Side-chain replacements in a nanobody against a DUF86 domain-containing protein

The target was a DUF86 domain-containing protein from the Terrabacteria group. The site was a mostly helical surface with a few loop residues, mixing charged, polar and hydrophobic side chains.

Target sequence: MSRDLESLIDIERAATRILRFSQGIQYSQLIDNNEKLSAILYQVTIIGEATKRISPEFRQSHPEIPWRNLAGMRDIIIHQYDQVDFDIVWDVIQHKLPQLLISLQPLITNFNTPS

The binder was a 125-residue nanobody (VHH), which started as: EVQLLESGGGLVQPGGSLRLSCAASGFTFSDYAMSWVRQAPGKGPEWVSGIGVYRNKAYYARSVKGRFTISRDNSKNTLYLQMNSLRAEDTAVYYCARLSFWATNPEDLEDIDYRGQGTLVTVSS

A model of the two together, with the target as the first chain:
Amino acid sequence: MSRDLESLIDIERAATRILRFSQGIQYSQLIDNNEKLSAILYQVTIIGEATKRISPEFRQSHPEIPWRNLAGMRDIIIHQYDQVDFDIVWDVIQHKLPQLLISLQPLITNFNTPS
Amino acid sequence: EVQLLESGGGLVQPGGSLRLSCAASGFTFSDYAMSWVRQAPGKGPEWVSGIGVYRNKAYYARSVKGRFTISRDNSKNTLYLQMNSLRAEDTAVYYCARLSFWATNPEDLEDIDYRGQGTLVTVSS
């Protein structure tokens, strides 16, 4: 399996796990549930690291994926020590990750198909 | 077509107040984080303030915090900047800016995908 394909699958899996962990929760429950929040933040780190392993050539050929934003997402969420921006986390869960999964699917499915 | 139209600039004395407005059209306004960016004569662009999508959380540059208030009215597709206690160093062209859908950093100028033509604010005796 190519390193780029393996990394794409890692991103997809981590995003799917975040959505599963957060299924059915309210904003207030995100703030109050340290175990769930920690699990979500760990998976955000996996997304960032997997994104950094994607080759520059692949990233350049697929500008529809927000490579820069994904690679830096952990740092944006945890801006200062002990300070989590819950509004950013909530937006990522509710809007960004579902759209990311939609955008990733054809890249994974068609990885070895030239056109 | 995405359009952002600023208004409300003008000449004001130090210590005075102005309220800027930005009328947005051509996109679903409530889906996007928005910001104000200013550019003083001979200077590069400077991020002033941003407002998020969820709960309209407001973010401010240190130089304006406590004096400026960003807000949005999603029912009117309008972004606002209330500027109080104005100083000479606030003199600039103020631009309304839309951040890309994927933006997660309200301060990152690289995530701006559209901006308006700007409105001039001059703070002078």

All structures and binding effects here were predicted by computation, not measured. Numbering is sequential along each chain and follows no antibody scheme. The starting binder met the target through its CDR2 and CDR3 loops. A script chose the binder replacements, and each variant was built on and compared with the best design so far, which I'll call the current lead.

Once p.Lys57Asn + p.Phe101Gly was introduced, the predicted interaction weakened sharply. In CDR2, Lys57 had formed a salt bridge with target Asp85 and rested against Asp87, while Phe101 in CDR3 had lain against target His95, Lys96 and Gln99. The variant could not be placed reliably on the target. Losing a charge and an aromatic ring together was probably too much, though their shares could not be separated. The starting design remained the lead.

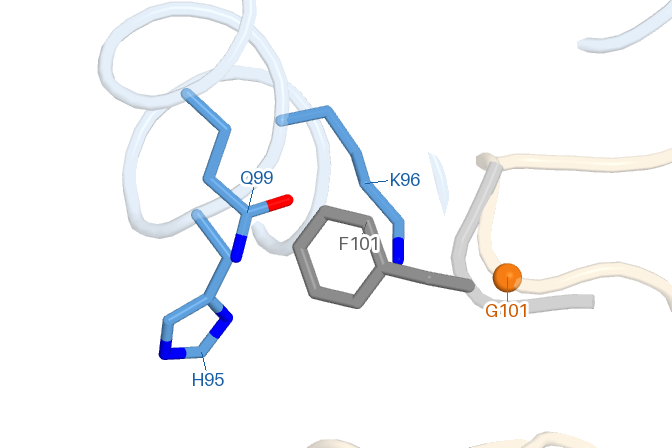
Binder p.Phe101Gly, with the old side chain in gray, the new residue in orange, and target His95, Lys96 and Gln99 in blue. Only one of the repeated predictions is pictured each time, with dashes for its possible hydrogen bonds; the description keeps to bonds found in a majority of the models.

With p.Tyr54Phe, the binder was predicted to bind the target more readily. Tyr54 in CDR2 had sat against target Tyr27 and Trp90, and phenylalanine kept both contacts while adding target Asp87. Only a hydroxyl was removed, so I infer that this aromatic patch suited a less polar ring. This variant became the current lead.

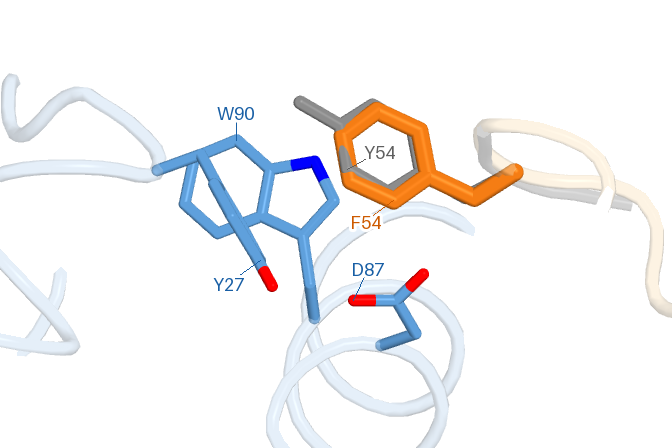
Binder p.Tyr54Phe beside target Tyr27, Asp87 and Trp90.

Under p.Trp102Ile, computed affinity went down steeply. Trp102 in CDR3 had contacted target Pro66, Asn69, Lys96, Gln99 and Leu100, with a backbone hydrogen bond to Asn69. With isoleucine, no dependable binding arrangement emerged. A small branched side chain presumably could not cover the surface spanned by the broad indole ring, and the replacement was dropped.

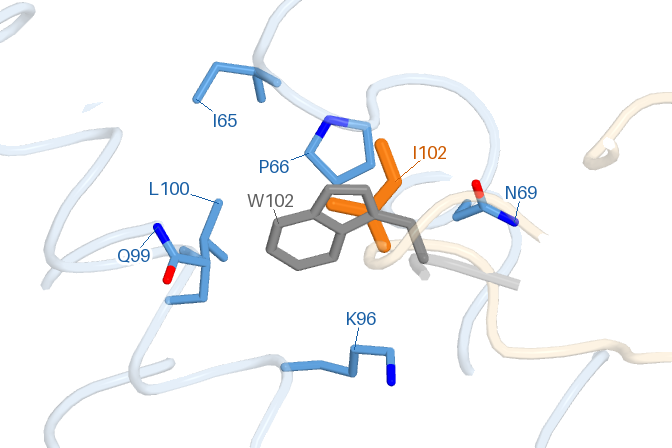
Binder p.Trp102Ile among target Ile65, Pro66, Asn69, Lys96, Gln99 and Leu100.

The pair p.Phe54Tyr + p.Glu107Gly appeared highly detrimental to predicted binding. Restoring tyrosine lost the contact with target Asp87. Glu107 in CDR3 had only grazed target His79 and Gln80, and glycine made no lasting contact. The drop exceeded the earlier gain at position 54, hinting that glycine also cost something, perhaps by loosening the loop. The lead was unchanged.

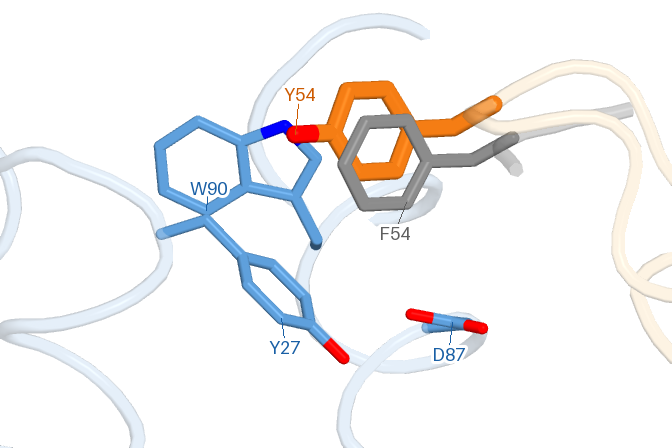
Binder p.Phe54Tyr with target Tyr27, Asp87 and Trp90.

If I had to sum up the prediction for p.Phe54Tyr + p.Asn105Ser, it'd be much worse. This time Tyr54 left target Tyr27 and Asp87 to lie against Trp90, Asp91, Gln94 and His95, hydrogen bonding to the histidine. Ser105 in CDR3 touched target Ile76 as asparagine had, but binder Tyr59 no longer rested on target Asp85. CDR2 seemed to have settled less favorably, and neither replacement was kept.

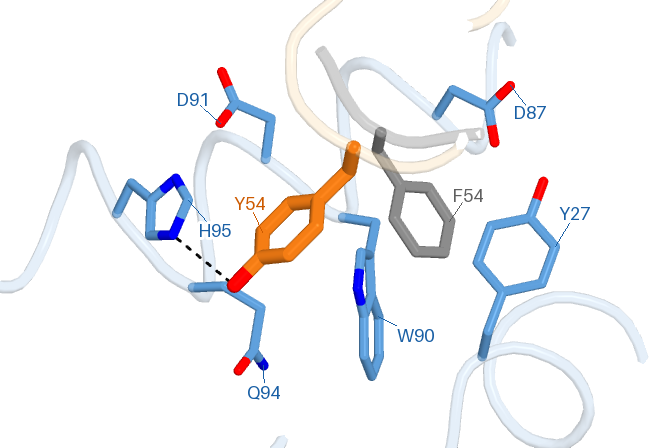
Binder p.Phe54Tyr with target Tyr27, Asp87, Trp90, Asp91, Gln94 and His95.

The call for p.Tyr59Leu was that modelled binding was far down. Tyr59 in CDR2 had leaned on target Asp85 and hydrogen bonded to it, whereas leucine, shorter and without a hydroxyl, held no stable contact. Binder Lys57 also lost target Asp87, and binder Trp102 traded target Gln99 for Leu70. The tyrosine may have helped seat the wider interface, and it stayed.

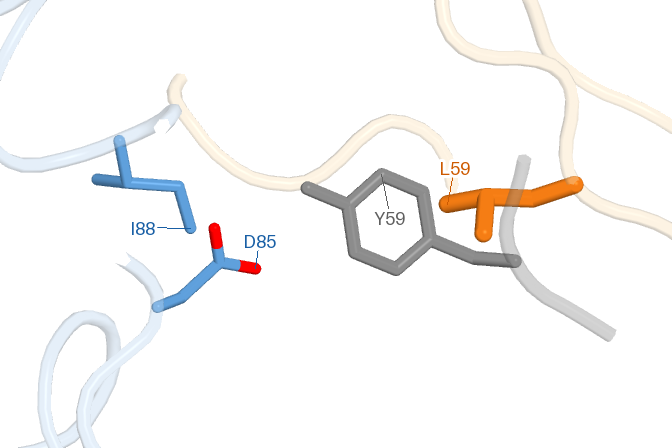
Binder p.Tyr59Leu near target Asp85 and Ile88.

Once p.Lys57Asn + p.Phe101Lys went in, the computed interaction weakened greatly, and no trustworthy placement was found. The pair removed the positive charge facing target Asp85 and put a lysine where a ring had met target His95, Lys96 and Gln99. Repulsion from that target lysine was plausible, but p.Lys57Asn accompanied both changes at binder position 101, so neither was isolated. The lead held.

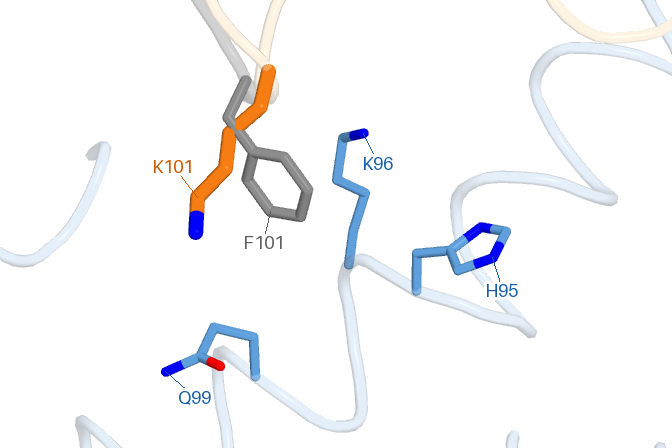
Binder p.Phe101Lys beside target His95, Lys96 and Gln99.

Carrying p.Val53Asn + p.Lys57Asn, the binder was expected to bind far less readily. Val53 in CDR2 had brushed target Asp91, and Asn53 found no steady partner. Asn57 still touched target Asp87 but, being neutral, could not keep the salt bridge to Asp85. Binder Arg55 also lost a hydrogen bond to target Tyr27. The missing charge was a reasonable suspect, though unproven, and the pair was discarded.

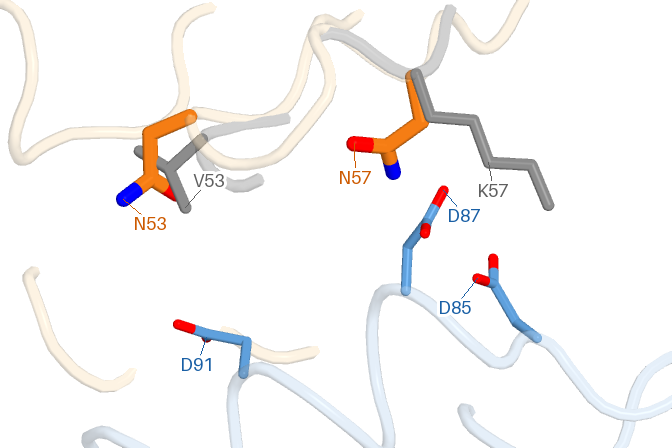
Binder p.Val53Asn + p.Lys57Asn with target Asp85, Asp87 and Asp91.

Under p.Val53Tyr + p.Pro106Tyr, predicted affinity went up. Tyr53 pressed against target Asp91 and hydrogen bonded to it and to target Lys96. In CDR3, Tyr106 settled onto target Ile88, which proline had hardly reached. Binder Phe54 gave up its contact with target Asp87. The larger side chains probably filled unused space, although either could have supplied most of the gain. Both were carried into the current lead.

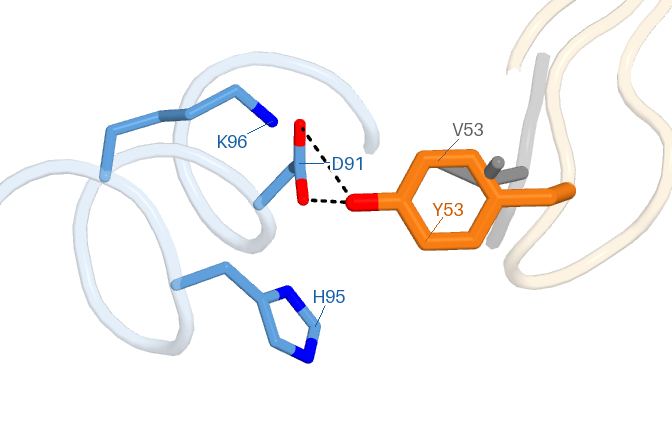
Binder p.Val53Tyr with target Asp91, His95 and Lys96.

The combination p.Ala103Ser + p.Thr104Ile appeared beneficial to modelled binding. In CDR3, Thr104 had contacted target Ile88, and isoleucine extended this to target Met73 and Ile76, a hydrophobic patch that should suit it. Ser103 skimmed target Asn69 and Lys96 as alanine had, and now Asp91 too, while binder Trp102 stopped resting on target Asn69. The contacts pointed toward position 104 without isolating it. Both replacements joined the current lead.

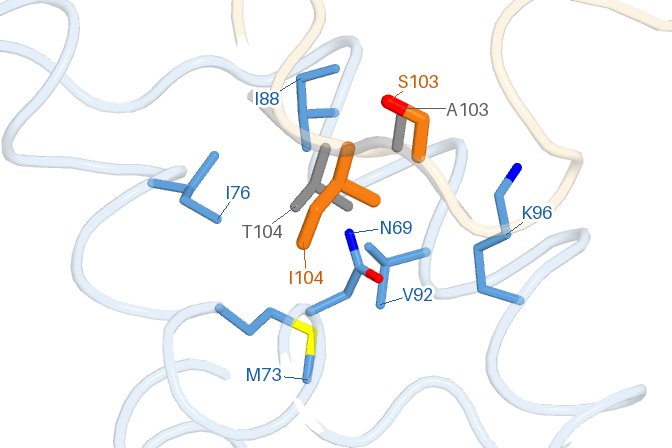
Binder p.Ala103Ser + p.Thr104Ile among target Asn69, Met73, Ile76, Ile88, Val92 and Lys96.

If I had to put the prediction for p.Asn105Gln in a word, it'd be neutral. In the current lead, Asn105 touched target Ile76 and hydrogen bonded to target Gln80. The longer glutamine kept only the Ile76 contact, suggesting that this hydrogen bond added little. Asparagine was retained.

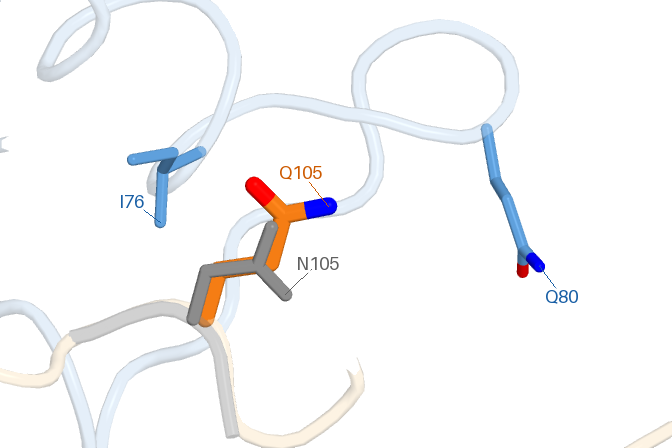
Binder p.Asn105Gln beside target Ile76 and Gln80.

For p.Asp111Gly, the call was that computed binding was down by a wide margin. Asp111 in CDR3 had made a salt bridge with target Arg68 and a hydrogen bond to Asn69, and glycine kept neither. Binder Ile104 gained target Val92 and Lys96, while binder Tyr106 lost target Ile88. The new contacts apparently could not make up for the carboxylate, and glycine may also have slackened the loop. Asp111 stayed.

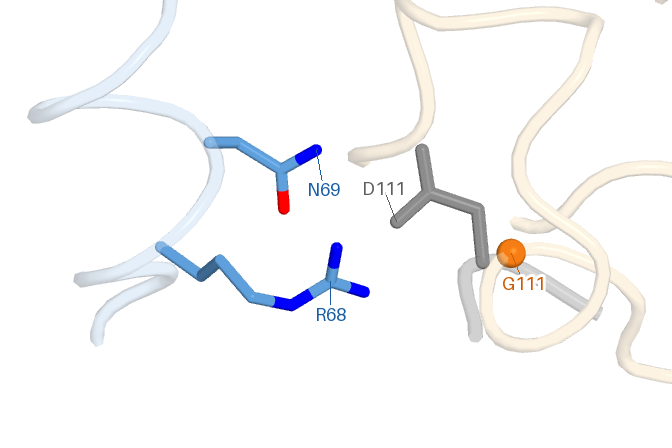
Binder p.Asp111Gly with target Arg68 and Asn69.

Once p.Tyr53Val + p.Phe54Tyr was introduced, the modelled interaction weakened. Tyr53 had been hydrogen bonding to target Asp91, His95 and Lys96, whereas valine only brushed the first two. Position 54 met target Tyr27 and Trp90 with either ring. The lost hydrogen bonds were the visible cost, but tyrosine at 54 had already fared worse on its own, so both reversions may have contributed. Neither was adopted.

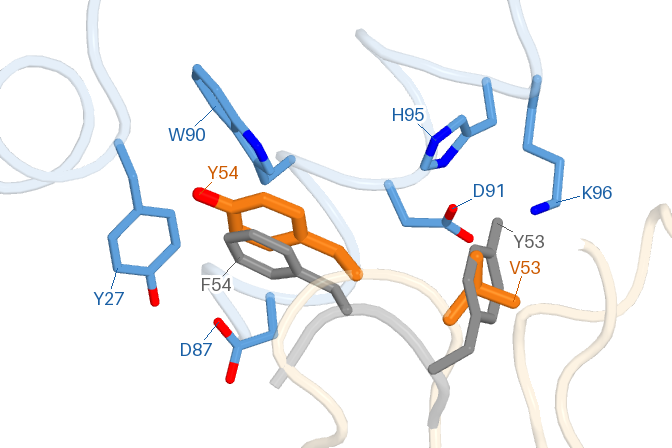
Binder p.Tyr53Val + p.Phe54Tyr with target Tyr27, Asp87, Trp90, Asp91, His95 and Lys96.

With p.Trp102Phe, the binder was predicted to bind less readily. Phenylalanine touched the same target residues as tryptophan, namely Pro66, Lys96, Gln99 and Leu100, so the contacts alone did not explain the loss. Given the heavier penalty for isoleucine earlier, I suspect that this spot rewarded a large flat surface, which phenylalanine only partly supplied. The lead kept Trp102.

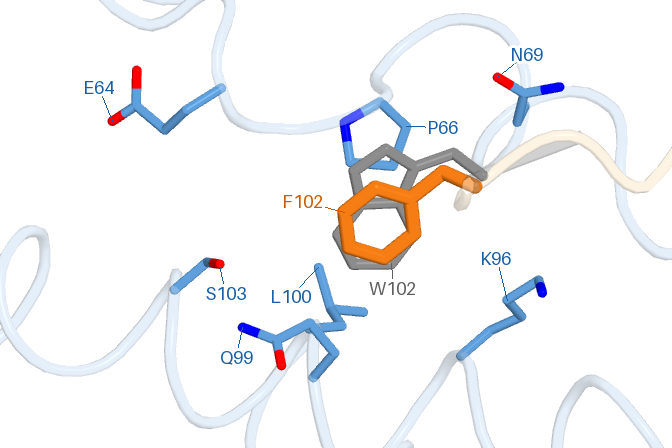
Binder p.Trp102Phe among target residues including Pro66, Lys96, Gln99 and Leu100.

Under p.Ile104Gln, expected affinity went down. Glutamine still reached target Met73 and Ile76 but lost Ile88. As a single replacement, this gave more direct support to the idea that the patch preferred a branched hydrocarbon to a polar side chain. Ile104 remained.

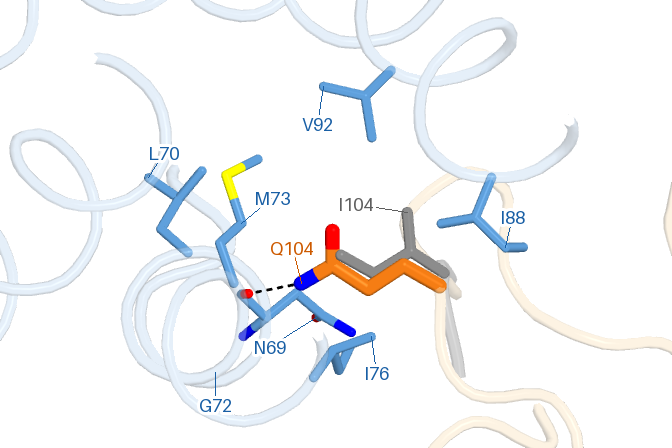
Binder p.Ile104Gln among target residues including Met73, Ile76, Ile88 and Val92.

The replacement p.Ser103Lys appeared strongly detrimental to computed binding. Like serine, lysine made only glancing contact with target Asn69 and Lys96, and it no longer reached Asp91. Nearby, binder Ile104 and Tyr106 both came off target Ile88, with Ile104 picking up target Asn69. A long, positive side chain near target Lys96 may have pushed the loop out of position. It was not carried forward.

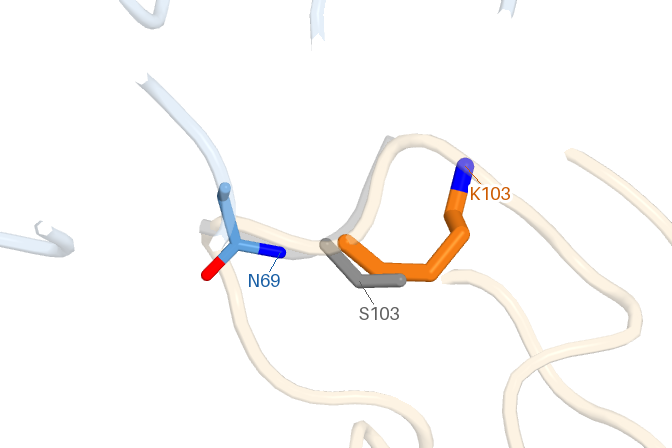
Binder p.Ser103Lys beside target Asn69.

Summing up p.Arg55Glu + p.Tyr59Phe, the prediction was much worse. Arg55 in CDR2 had lain against target Tyr27, hydrogen bonded to it and formed a salt bridge with target Asp87. Glutamate instead put a negative charge beside that aspartate. Phe59 lost the tyrosine's contacts with target Tyr81 and Asp85, including the hydrogen bond to the latter. Binder Phe54, Lys57 and Tyr106 also lost target Tyr27, Asp87 and Ile88, respectively. Repulsion and the missing hydroxyl were both plausible causes, and the lead stood.

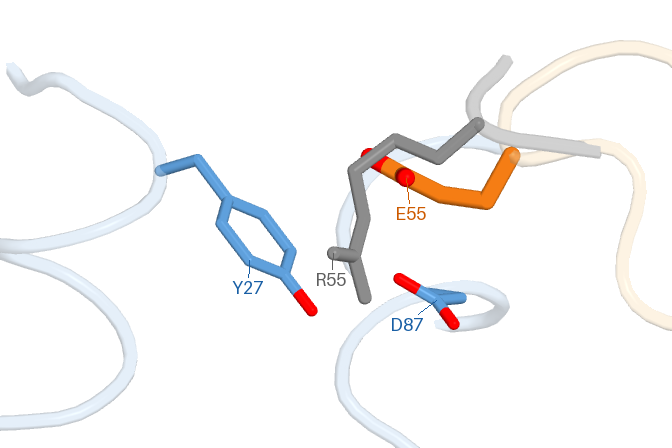
Binder p.Arg55Glu with target Tyr27 and Asp87.

The best design overall carried p.Val53Tyr + p.Tyr54Phe + p.Ala103Ser + p.Thr104Ile + p.Pro106Tyr. It was predicted to bind far better than the start, with a confidently modelled interface.

Final sequence: EVQLLESGGGLVQPGGSLRLSCAASGFTFSDYAMSWVRQAPGKGPEWVSGIGYFRNKAYYARSVKGRFTISRDNSKNTLYLQMNSLRAEDTAVYYCARLSFWSINYEDLEDIDYRGQGTLVTVSS

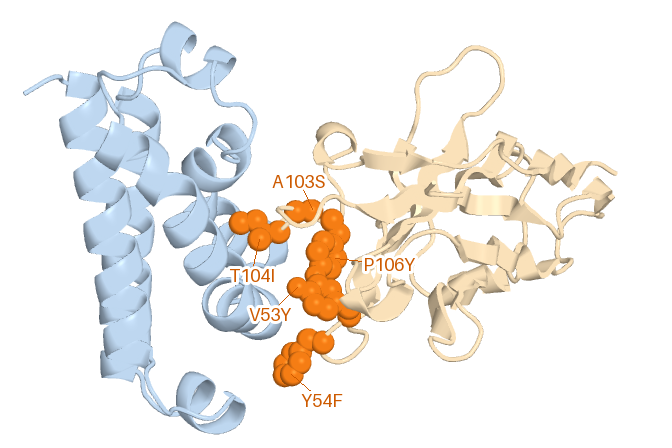
The whole final complex, with the target in pale blue, the binder in pale orange, and side chains that differ from the start as orange spheres.

Taken together, the predictions favored a CDR2 combining aromatic rings with positive charge. That meant binder Tyr53 hydrogen bonding to target Asp91, His95 and Lys96, and phenylalanine rather than tyrosine at binder position 54 against target Tyr27 and Trp90. Binder Arg55, Lys57 and Tyr59 complemented the acidic target pair Asp85 and Asp87, although positions 53, 55 and 57 were only ever changed alongside another residue.

In CDR3, they favored tryptophan at 102 against target Pro66, Lys96, Gln99 and Leu100, a hydrophobic isoleucine at 104 against target Met73, Ile76 and Ile88, and aspartate at 111, which joined the untested binder Asp108 and Glu110 around target Arg68. Aromatic rings at binder positions 101 and 106 had support only from paired replacements, while 103 suited a small residue and 105 accepted either asparagine or glutamine. The predictions argued against shrinking the aromatic contacts, swapping CDR3 interface residues for glycine, putting a long positive side chain at 103, or facing the target's aspartates with neutral or acidic residues in place of the binder's basic ones.